Client: What stands out at this site is a proline on a target loop, with a large tryptophan from the antibody lying against it and acidic residues on either side. The target is an FAD-binding domain-containing protein from the Terrabacteria group, and the binder is an antibody Fv, made of a heavy-chain variable domain (VH) and a light-chain one (VL). Here are the sequences I start from.
Target: MRDVGLKRGRLYELMHGGRGLLLDQTGRLSVAGWADRVDHVVDESRELDVPAVLLRPDGHVAWVGEDQQDLRVLLPKWFGAAVS
Starting design, VH and VL: VH: QVQLVQSGAEVKKPGASVKVSCKASGYSISMLSLSWVRQAPGQGIEWMGWIKGWSGNTNYAQKVQGRVTMTTDRSTSTAYMDLRSLRSDDTAVYYCARIPKFTVQRVGGYPPEDVWGQGTTVTVSS VL: DVVMTQSPLSLPVTLGQPASISCRSSQSLVDSNGNTYLNWFQQRPGQSPRRLIYKVSNRASGVPDRFSGSGSGTDFTLKISRVEAEDVGFYYCMQQSHEPDTFGGGTKVEIK

The predicted pose of the binder on its target:
């Protein structure tokens, strides 16, 4: 995943230590409740042929999908409870 | 797993249009980036374009630019390739295919493998 | 467009013997991110193509280990260490490093 190219640069250049990353090619997803721990990048990738991918801070793929509810169920598993 | 099932063979006259369907099962079309290719009789494989199912964004090969439209229908999980102003050299087997550029381990049911439709023979003759 | 040139066009082989197919591109397939998206496909008679190799040398799932890919830059090779009867058909290289995606002209493998 770290070698994936985006319009704004390579994916790993957007990874910050201790934080997750949602790469969202749909523009329809939200990380509200986890924005303090997960960066949300809306961009296109010529190399990544999935709607969205959630990355753990170590760069491993935690989730691939397009559904907000699925993402919301998955986020606590890796990043803890939402901040209200 | 993911399957792509295409519409049946078509016989057309020059100047007509053809619309080939490609139904995705096991995975929604909105989760797929699909390529359309064709193979003329006794010839190699020619790329025609791609469509991203989640956005509808397309990129068409220069040779067919202006004559082709690629679309998806999320409600039926089906992609379409509409080729207009047919010529005899459009006679070919047309394939829809998923050819992942970046291959990851299977995650969340997303398959790493390429998937091809069975092909649709389009014959253009006068 | 990147032109992909395969050789040989026809490859008669003896069962159990090795086979080798060459693919050359008109420009380097190393993209701006350092990735090389060179694929090899097999198309058996009357069937859809299937991917054997991606990113130069990685075997796709379910592909026997007698198939291997190698190369860099503009020169790439598909090898079959011991040809079996089921390997008859056409083989195509295909690049996804530079749009538009382009295929080689194909190599027919047949048993002599």
């Amino acid at each position: 995943m770290r070698d994936v190219g985006l319009k704004r640069g390579r994916l790993y250049e957007l990874m910050h230590g201790g934080r997750g990353l949602l790469l969202d090619q749909t523009g329809r997803l939200s990380v509200a409740g986890w924005a303090d721990r997960v960066d949300h990048v809306v961009d296109e990738s010529r190399e990544l042929d999935v709607p969205a991918v959630l990355l753990r801070p170590d760069g491993h793929v935690a989730w691939v999908g397009e559904d907000q509810q699925d993402l919301r169920v998955l986020l606590p598993k890796w990043f803890g409870a939402a901040v209200s | 797993q993911v399957q792509l099932v295409q519409s049946g063979a078509e016989v057309k006259k020059p100047g007509a249009s053809v619309k080939v369907s490609c139904k995705a099962s096991g995975y929604s079309i909105s989760m797929l980036s699909l390529s359309w290719v064709r193979q003329a009789p006794g010839q190699g494989i020619e790329w025609m374009g791609w469509i991203k199912g989640w956005s509808g964004n397309t990129n068409y090969a220069q040779k067919v630019q202006g004559r082709v439209t690629m679309t998806t229908d999320r409600s039926t999980s089906t992609a379409y390739m509409d080729l207009r102003s047919l010529r005899s050299d459009d006679t070919a087997v047309y394939y829809c295919a998923r050819i992942p550029k970046f291959t990851v381990q299977r995650v969340g049911g997303y398959p790493p493998e390429d998937v091809w439709g069975q092909g649709t023979t389009v014959t253009v003759s006068s | 467009d990147v032109v992909m040139t395969q050789s040989p066009l026809s490859l008669p082989v003896t069962l159990g013997q090795p086979a080798s197919i060459s693919c050359r591109s008109s420009q380097s397939l190393v993209d701006s991110n350092g990735n090389t998206y060179l694929n090899w496909f097999q198309q058996r008679p009357g069937q859809s193509p299937r991917r054997l190799i991606y990113k130069v040398s990685n075997r796709a799932s379910g592909v026997p280990d007698r198939f291997s890919g190698s190369g860099s830059g503009t020169d790439f090779t598909l090898k079959i260490s011991r040809v079996e009867a089921e390997d008859v058909g056409f083989y195509y290289c295909m690049q996804q490093s530079h749009e538009p995606d382009t295929f080689g002209g194909g190599t027919k493998v047949e048993i002599k």

Consultant: Numbering runs sequentially along each chain. The structures and the rankings alike are computed, not measured, so whether any of these designs really binds is unknown. In the starting model, VH Trp54 lies on target Pro51 and its neighbours, VH Met31 sits beside it, the third VH loop covers target Val4, Leu48 and Val50, and the first VL loop faces target Glu47.

Client: Take the third VH loop first. What does Lys101→Asp in VH do?

Consultant: This mutant ranks worse, so the starting design stays the best design so far. Lys101 only grazes target Arg46 and Glu47. Asp101 gains a hydrogen bond from its backbone to target Asp49, but its side chain brings a second negative charge close to that residue. That repulsion is a likely reason for the drop. VL Tyr37 also loses its hydrogen bond to target Glu47.

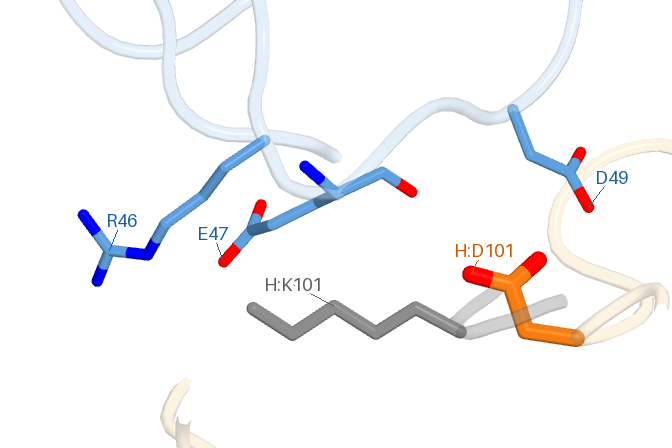
VH Lys101→Asp, with the old side chain in gray, the new one in orange and target Arg46, Glu47 and Asp49 in blue. Each close-up shows one of several predicted models, with close polar atoms joined by dashes; the text counts only contacts that most of the models share.

Client: Next, a pair: VH Ser33→Asn/VL Tyr37→Ser.

Consultant: It ranks level with the best design so far, and is not carried forward. Asn33 makes a hydrogen bond to target Asp49, which Ser33 merely brushes. On the other chain, Tyr37 lies against target Glu47 and hydrogen-bonds to it, while Ser37 has no lasting contact. Perhaps the gain offsets the loss, but the pair cannot show that.

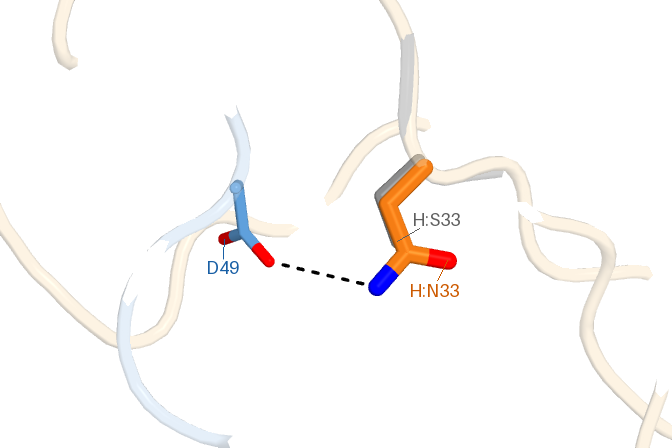
VH Ser33→Asn beside target Asp49.

Client: And VH Tyr110→Gly/VL Tyr37→Asp?

Consultant: Again the ranking hardly moves, and the best design so far stands. Tyr110 hydrogen-bonds to the backbone of target Asp49 and covers Val50 and Val64; Gly110, with no side chain, gives all that up. Asp37 swaps the tyrosine's contacts with target Glu47 for a salt bridge with target Arg2. Opposite charges suit each other there, which may help make up for the bare glycine.

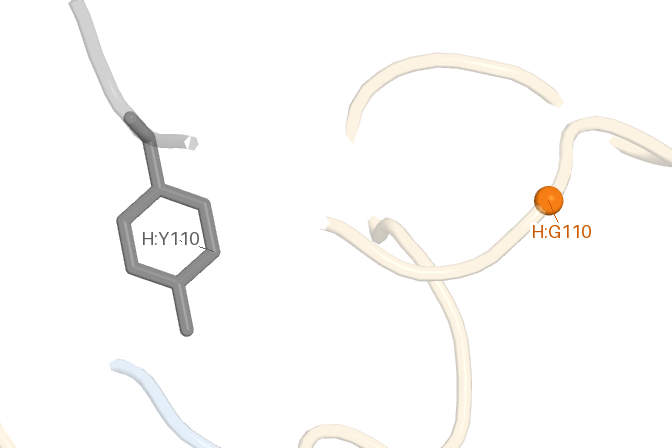
VH Tyr110→Gly, with the old binder laid onto the new pose and no target residue close enough to be drawn.

Client: What about two aromatic residues in VH at once, Trp54→Phe/Tyr110→Ile?

Consultant: This mutant ranks far worse and is dropped. Trp54 spans target Gln25, Thr26, Asp49, Val50 and Pro51, and its backbone hydrogen-bonds to Arg28. With both substitutions in place, the model no longer gives a dependable placement, so there are no new contacts to interpret. Phenylalanine is smaller than tryptophan, which may matter, but this pair cannot divide the blame.

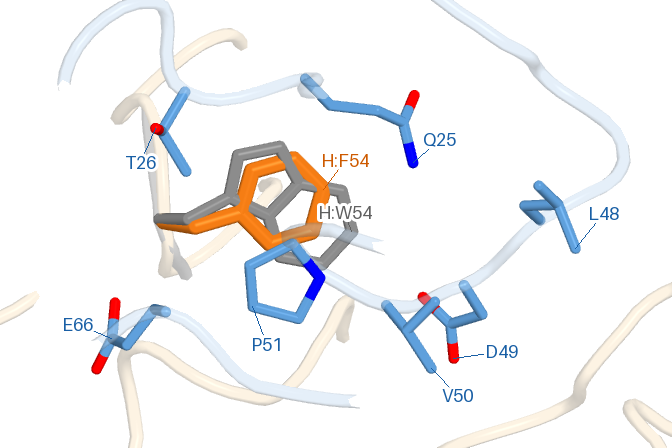
VH Trp54→Phe, with target Gln25, Thr26, Leu48, Asp49, Val50, Pro51 and Glu66.

Client: Beside that tryptophan is Met31, in the first VH loop. Suppose it becomes histidine: Met31→His.

Consultant: It ranks worse, and methionine stays. Met31 touches target Pro51, Gly65 and Glu66. His31 keeps Pro51 and Glu66 and even adds a hydrogen bond to Glu66, but loses Gly65. The new polar contact apparently does not repay the lost one. Nearby, VH Tyr110 also gives up its hydrogen bond to the backbone of target Asp49.

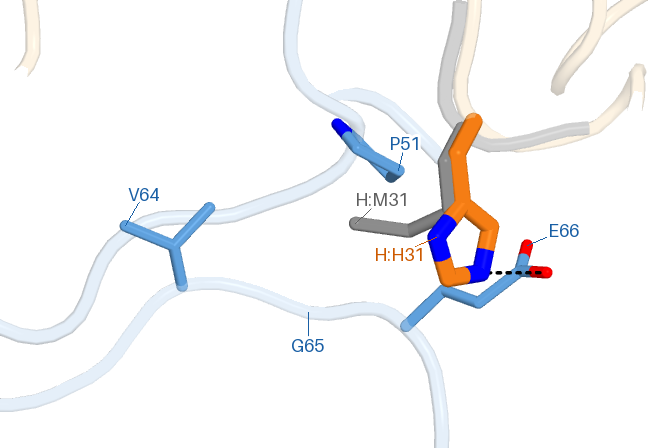
VH Met31→His, with target Pro51, Val64, Gly65 and Glu66.

Client: Then VH Ser33→Gly/VL Asp31→Asn.

Consultant: No real change in rank, so neither substitution is kept. Asp31 holds a negative charge near target Glu47; Asn31 removes the clash of charges and hydrogen-bonds to that glutamate. Gly33, like the serine, barely reaches target Asp49. The contacts look improved on the VL side, yet they do not explain why the ranking fails to follow.

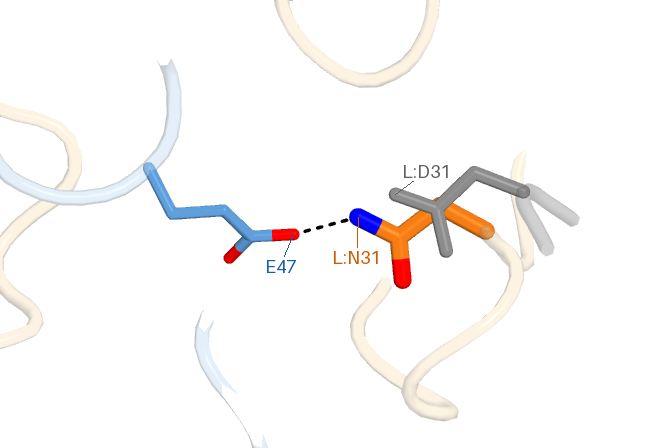
VL Asp31→Asn beside target Glu47.

Client: Back to the methionine, now with a VL partner: VH Met31→Asn/VL Asn33→Tyr.

Consultant: The pair ranks worse, leaving the best design so far untouched. Asn31 still touches target Pro51 and Glu66 but not Gly65. Tyr33 settles against target Arg10 and Glu47, where Asn33 had only slight contact. The shorter, polar Asn31 may fill its spot less well, though the two substitutions are not separated.

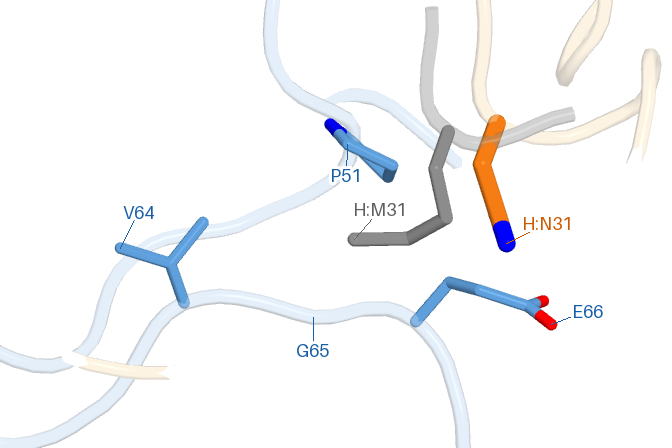
VH Met31→Asn, with target Pro51, Val64, Gly65 and Glu66.

Client: Leucine is greasy like methionine. How does VH Met31→Leu do?

Consultant: It ranks worse too, and is set aside. Leu31 keeps its contacts with target Pro51 and Glu66 and misses Gly65. Being hydrophobic is evidently not enough in the predictions; the longer, unbranched methionine may simply reach further.

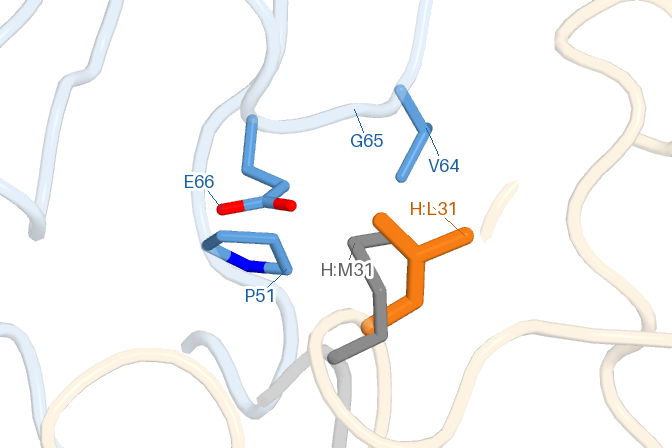
VH Met31→Leu, with target Pro51, Val64, Gly65 and Glu66.

Client: And a charged side chain there, VH Met31→Glu?

Consultant: That ranks worse as well, so Met31 remains. Every contact the methionine makes is replaced by one unfavorable feature: Glu31 sits near target Glu66 with the same negative charge. Repulsion is the likely reason.

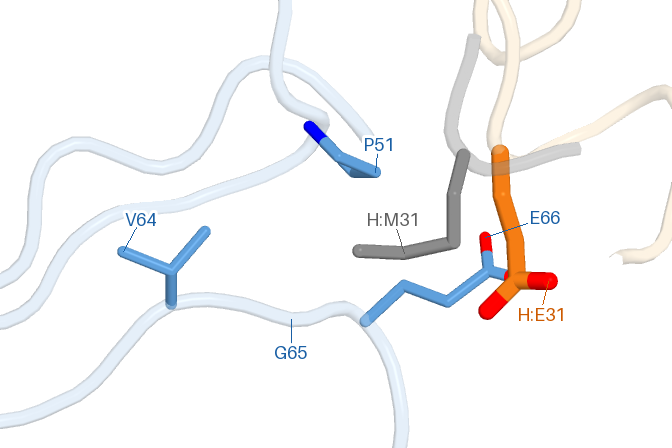
VH Met31→Glu, with target Pro51, Val64, Gly65 and Glu66.

Client: Now the second VL loop: Lys55→Glu.

Consultant: This mutant ranks better and becomes the best design so far, so Glu55 is carried forward. Lys55 has no lasting contact with the target, whereas Glu55 forms a salt bridge with target Arg2. Matching a negative side chain to that positive one probably accounts for the gain. VH Lys101 also picks up a hydrogen bond to the backbone of target Arg46.

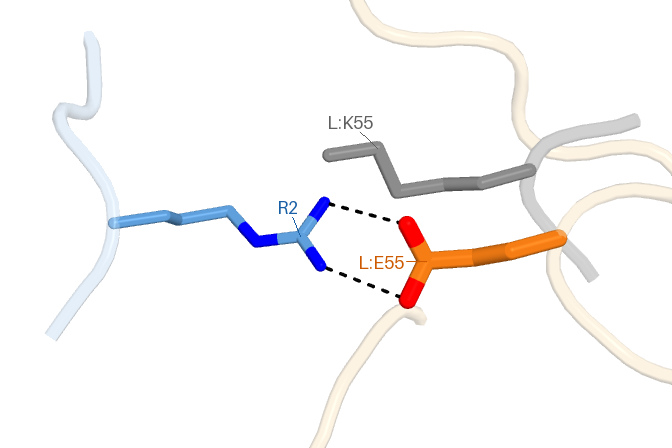
VL Lys55→Glu beside target Arg2.

Client: Building on that, VH Lys52→Glu/Val104→Met?

Consultant: It ranks far worse and is rejected. Lys52 skims target Ser45, and Val104 lies against target Val50. In the mutant neither new side chain can be placed with confidence, so the contacts do not say which substitution does the damage, or why.

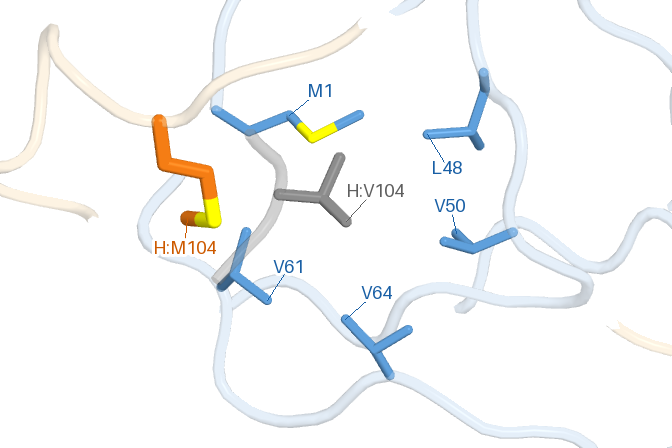
VH Val104→Met, laid onto the earlier design's pose, with target Met1, Leu48, Val50, Val61 and Val64.

Client: Let me return to the tryptophan, alone this time: VH Trp54→Ser.

Consultant: Far worse in rank, and here a single substitution is responsible. Ser54 just grazes target Gln25 and Glu44, leaving Thr26, Asp49, Val50 and Pro51 without their tryptophan. Some neighbours find new contacts, such as VH Lys52 with Gln25, but VH Arg74 loses its salt bridge with target Glu66. The loss of a large aromatic surface is the plausible cause. Trp54 stays.

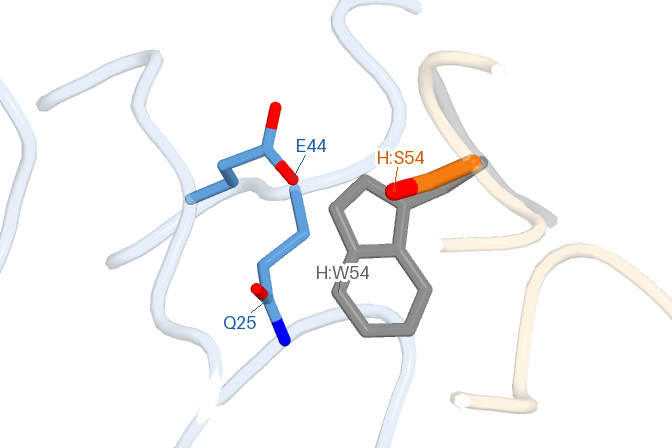
VH Trp54→Ser, with the old binder laid onto the new pose and target Gln25 and Glu44 drawn.

Client: In the first VL loop, what does Ser32→Val do?

Consultant: Its rank is essentially unchanged, and the serine is retained. Both side chains no more than brush target Arg10, so swapping a polar one for a hydrophobic one has little to act on.

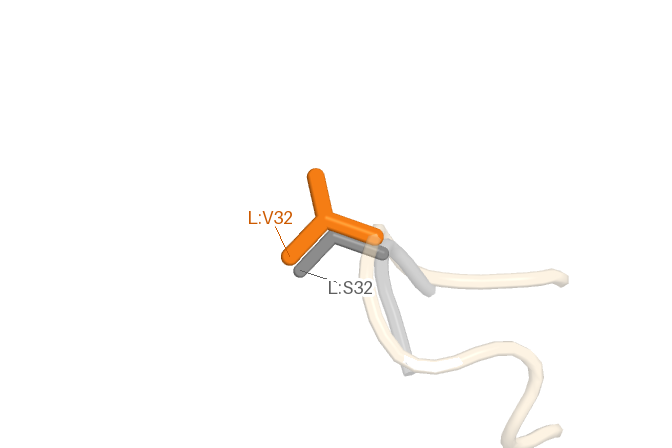
VL Ser32→Val, with no target residue close enough to be drawn.

Client: And VH Ser28→Asn/VL Tyr37→Trp?

Consultant: The pair ranks better, and both substitutions pass into the best design so far. In the parent, Tyr37 hydrogen-bonds to target Arg2 and Glu47 and lies against Glu47. Trp37 covers both residues and keeps a hydrogen bond to Glu47. Its larger aromatic surface may well help, but the pair leaves the credit unsettled. Asn28 makes no lasting contact, where Ser28 grazed target Glu66.

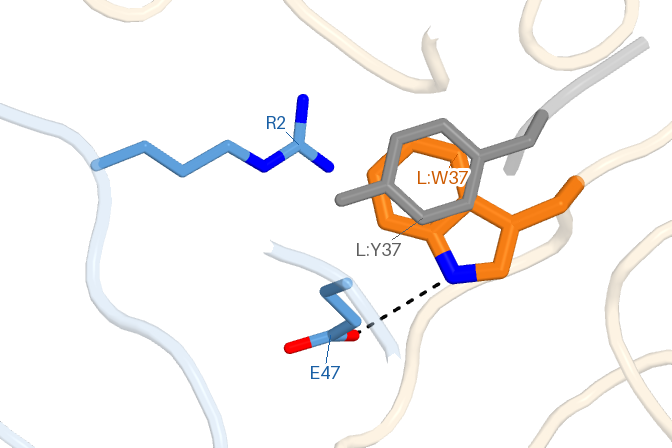
VL Tyr37→Trp, with target Arg2 and Glu47.

Client: With that in place, try reversing the charge in the second VL loop: Glu55→Arg.

Consultant: It ranks worse, so Glu55 holds. The salt bridge with target Arg2 gives way to two positive charges close together, a likely source of repulsion. VL Trp37 also loses its contact with Arg2 and its hydrogen bond to Glu47.

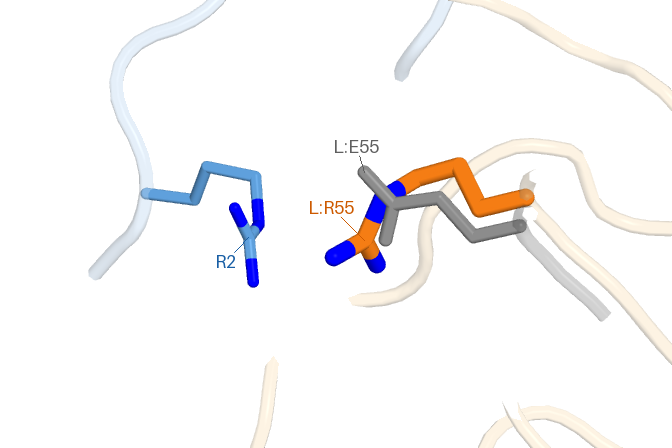
VL Glu55→Arg beside target Arg2.

Client: How about VH Gln105→Ser/VL Asp101→Gln?

Consultant: The two together leave the ranking about where it was, and are not adopted. Residue 105 of VH only skims target Val61 before and after, and residue 101 of VL has no lasting contact either way. Positions this peripheral probably have little influence.

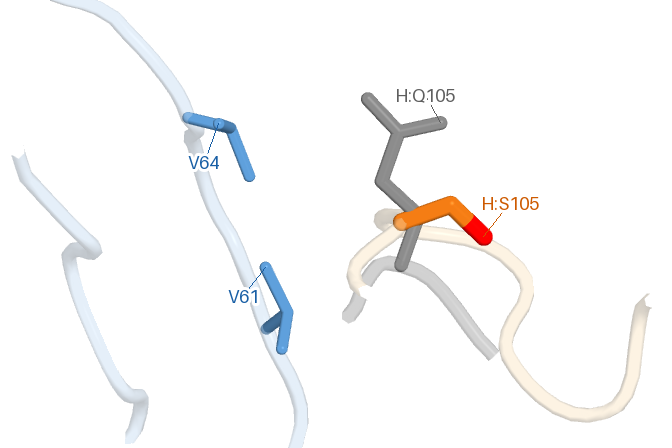
VH Gln105→Ser, with target Val61 and Val64.

Client: And VH Trp54→Tyr/VL Asp101→Ile?

Consultant: This mutant ranks far worse, and the best design so far is unchanged. Neither new side chain has a trustworthy placement. Asp101 has no lasting contact to lose, while Trp54 has many, and tyrosine is a smaller aromatic. That makes position 54 the likelier culprit, though the pair does not prove it.

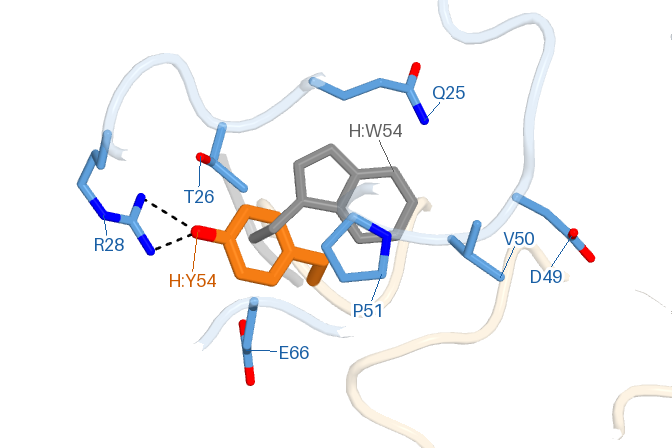
VH Trp54→Tyr, with target Gln25, Thr26, Arg28, Asp49, Val50, Pro51 and Glu66.

Client: So which design comes out on top?

Consultant: The one carrying VL Lys55→Glu and VH Ser28→Asn/VL Tyr37→Trp. It ranks far better than the starting design, with moderate confidence in its predicted interface.
Final design, VH and VL: VH: QVQLVQSGAEVKKPGASVKVSCKASGYNISMLSLSWVRQAPGQGIEWMGWIKGWSGNTNYAQKVQGRVTMTTDRSTSTAYMDLRSLRSDDTAVYYCARIPKFTVQRVGGYPPEDVWGQGTTVTVSS VL: DVVMTQSPLSLPVTLGQPASISCRSSQSLVDSNGNTWLNWFQQRPGQSPRRLIYEVSNRASGVPDRFSGSGSGTDFTLKISRVEAEDVGFYYCMQQSHEPDTFGGGTKVEIK

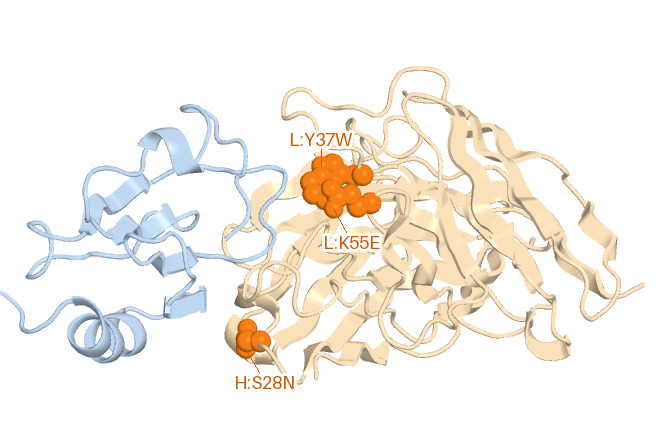
The whole final complex, with the target in pale blue, the binder in pale orange and the side chains that differ from the start as orange spheres.

Client: What, then, does this target want from a binder?

Consultant: The predictions favor a large aromatic anchor at VH 54, over target Pro51 and its neighbours. Serine alone ranks far worse there, and phenylalanine and tyrosine do so in pairs. Beside it, at VH 31, they favor methionine: histidine, leucine and glutamate each rank worse, as does asparagine in a pair, and all four lose contact with target Gly65.

On the VL side, target Arg2 calls for a negative partner. Glutamate at VL 55 ranks better than lysine, and arginine ranks worse than glutamate. Tryptophan at VL 37 looks favorable against Arg2 and Glu47, but it was only tried alongside Asn28.

What to avoid is negative charge facing the target's own acids, as with aspartate at VH 101 near Asp49 or glutamate at VH 31 near Glu66. Changing VH 52 and 104 together is also risky, for reasons the contacts leave open. Positions that hardly touch the target, such as VL 32, seem to offer little either way. And a new hydrogen bond is no guarantee: His31 gains one and still ranks worse.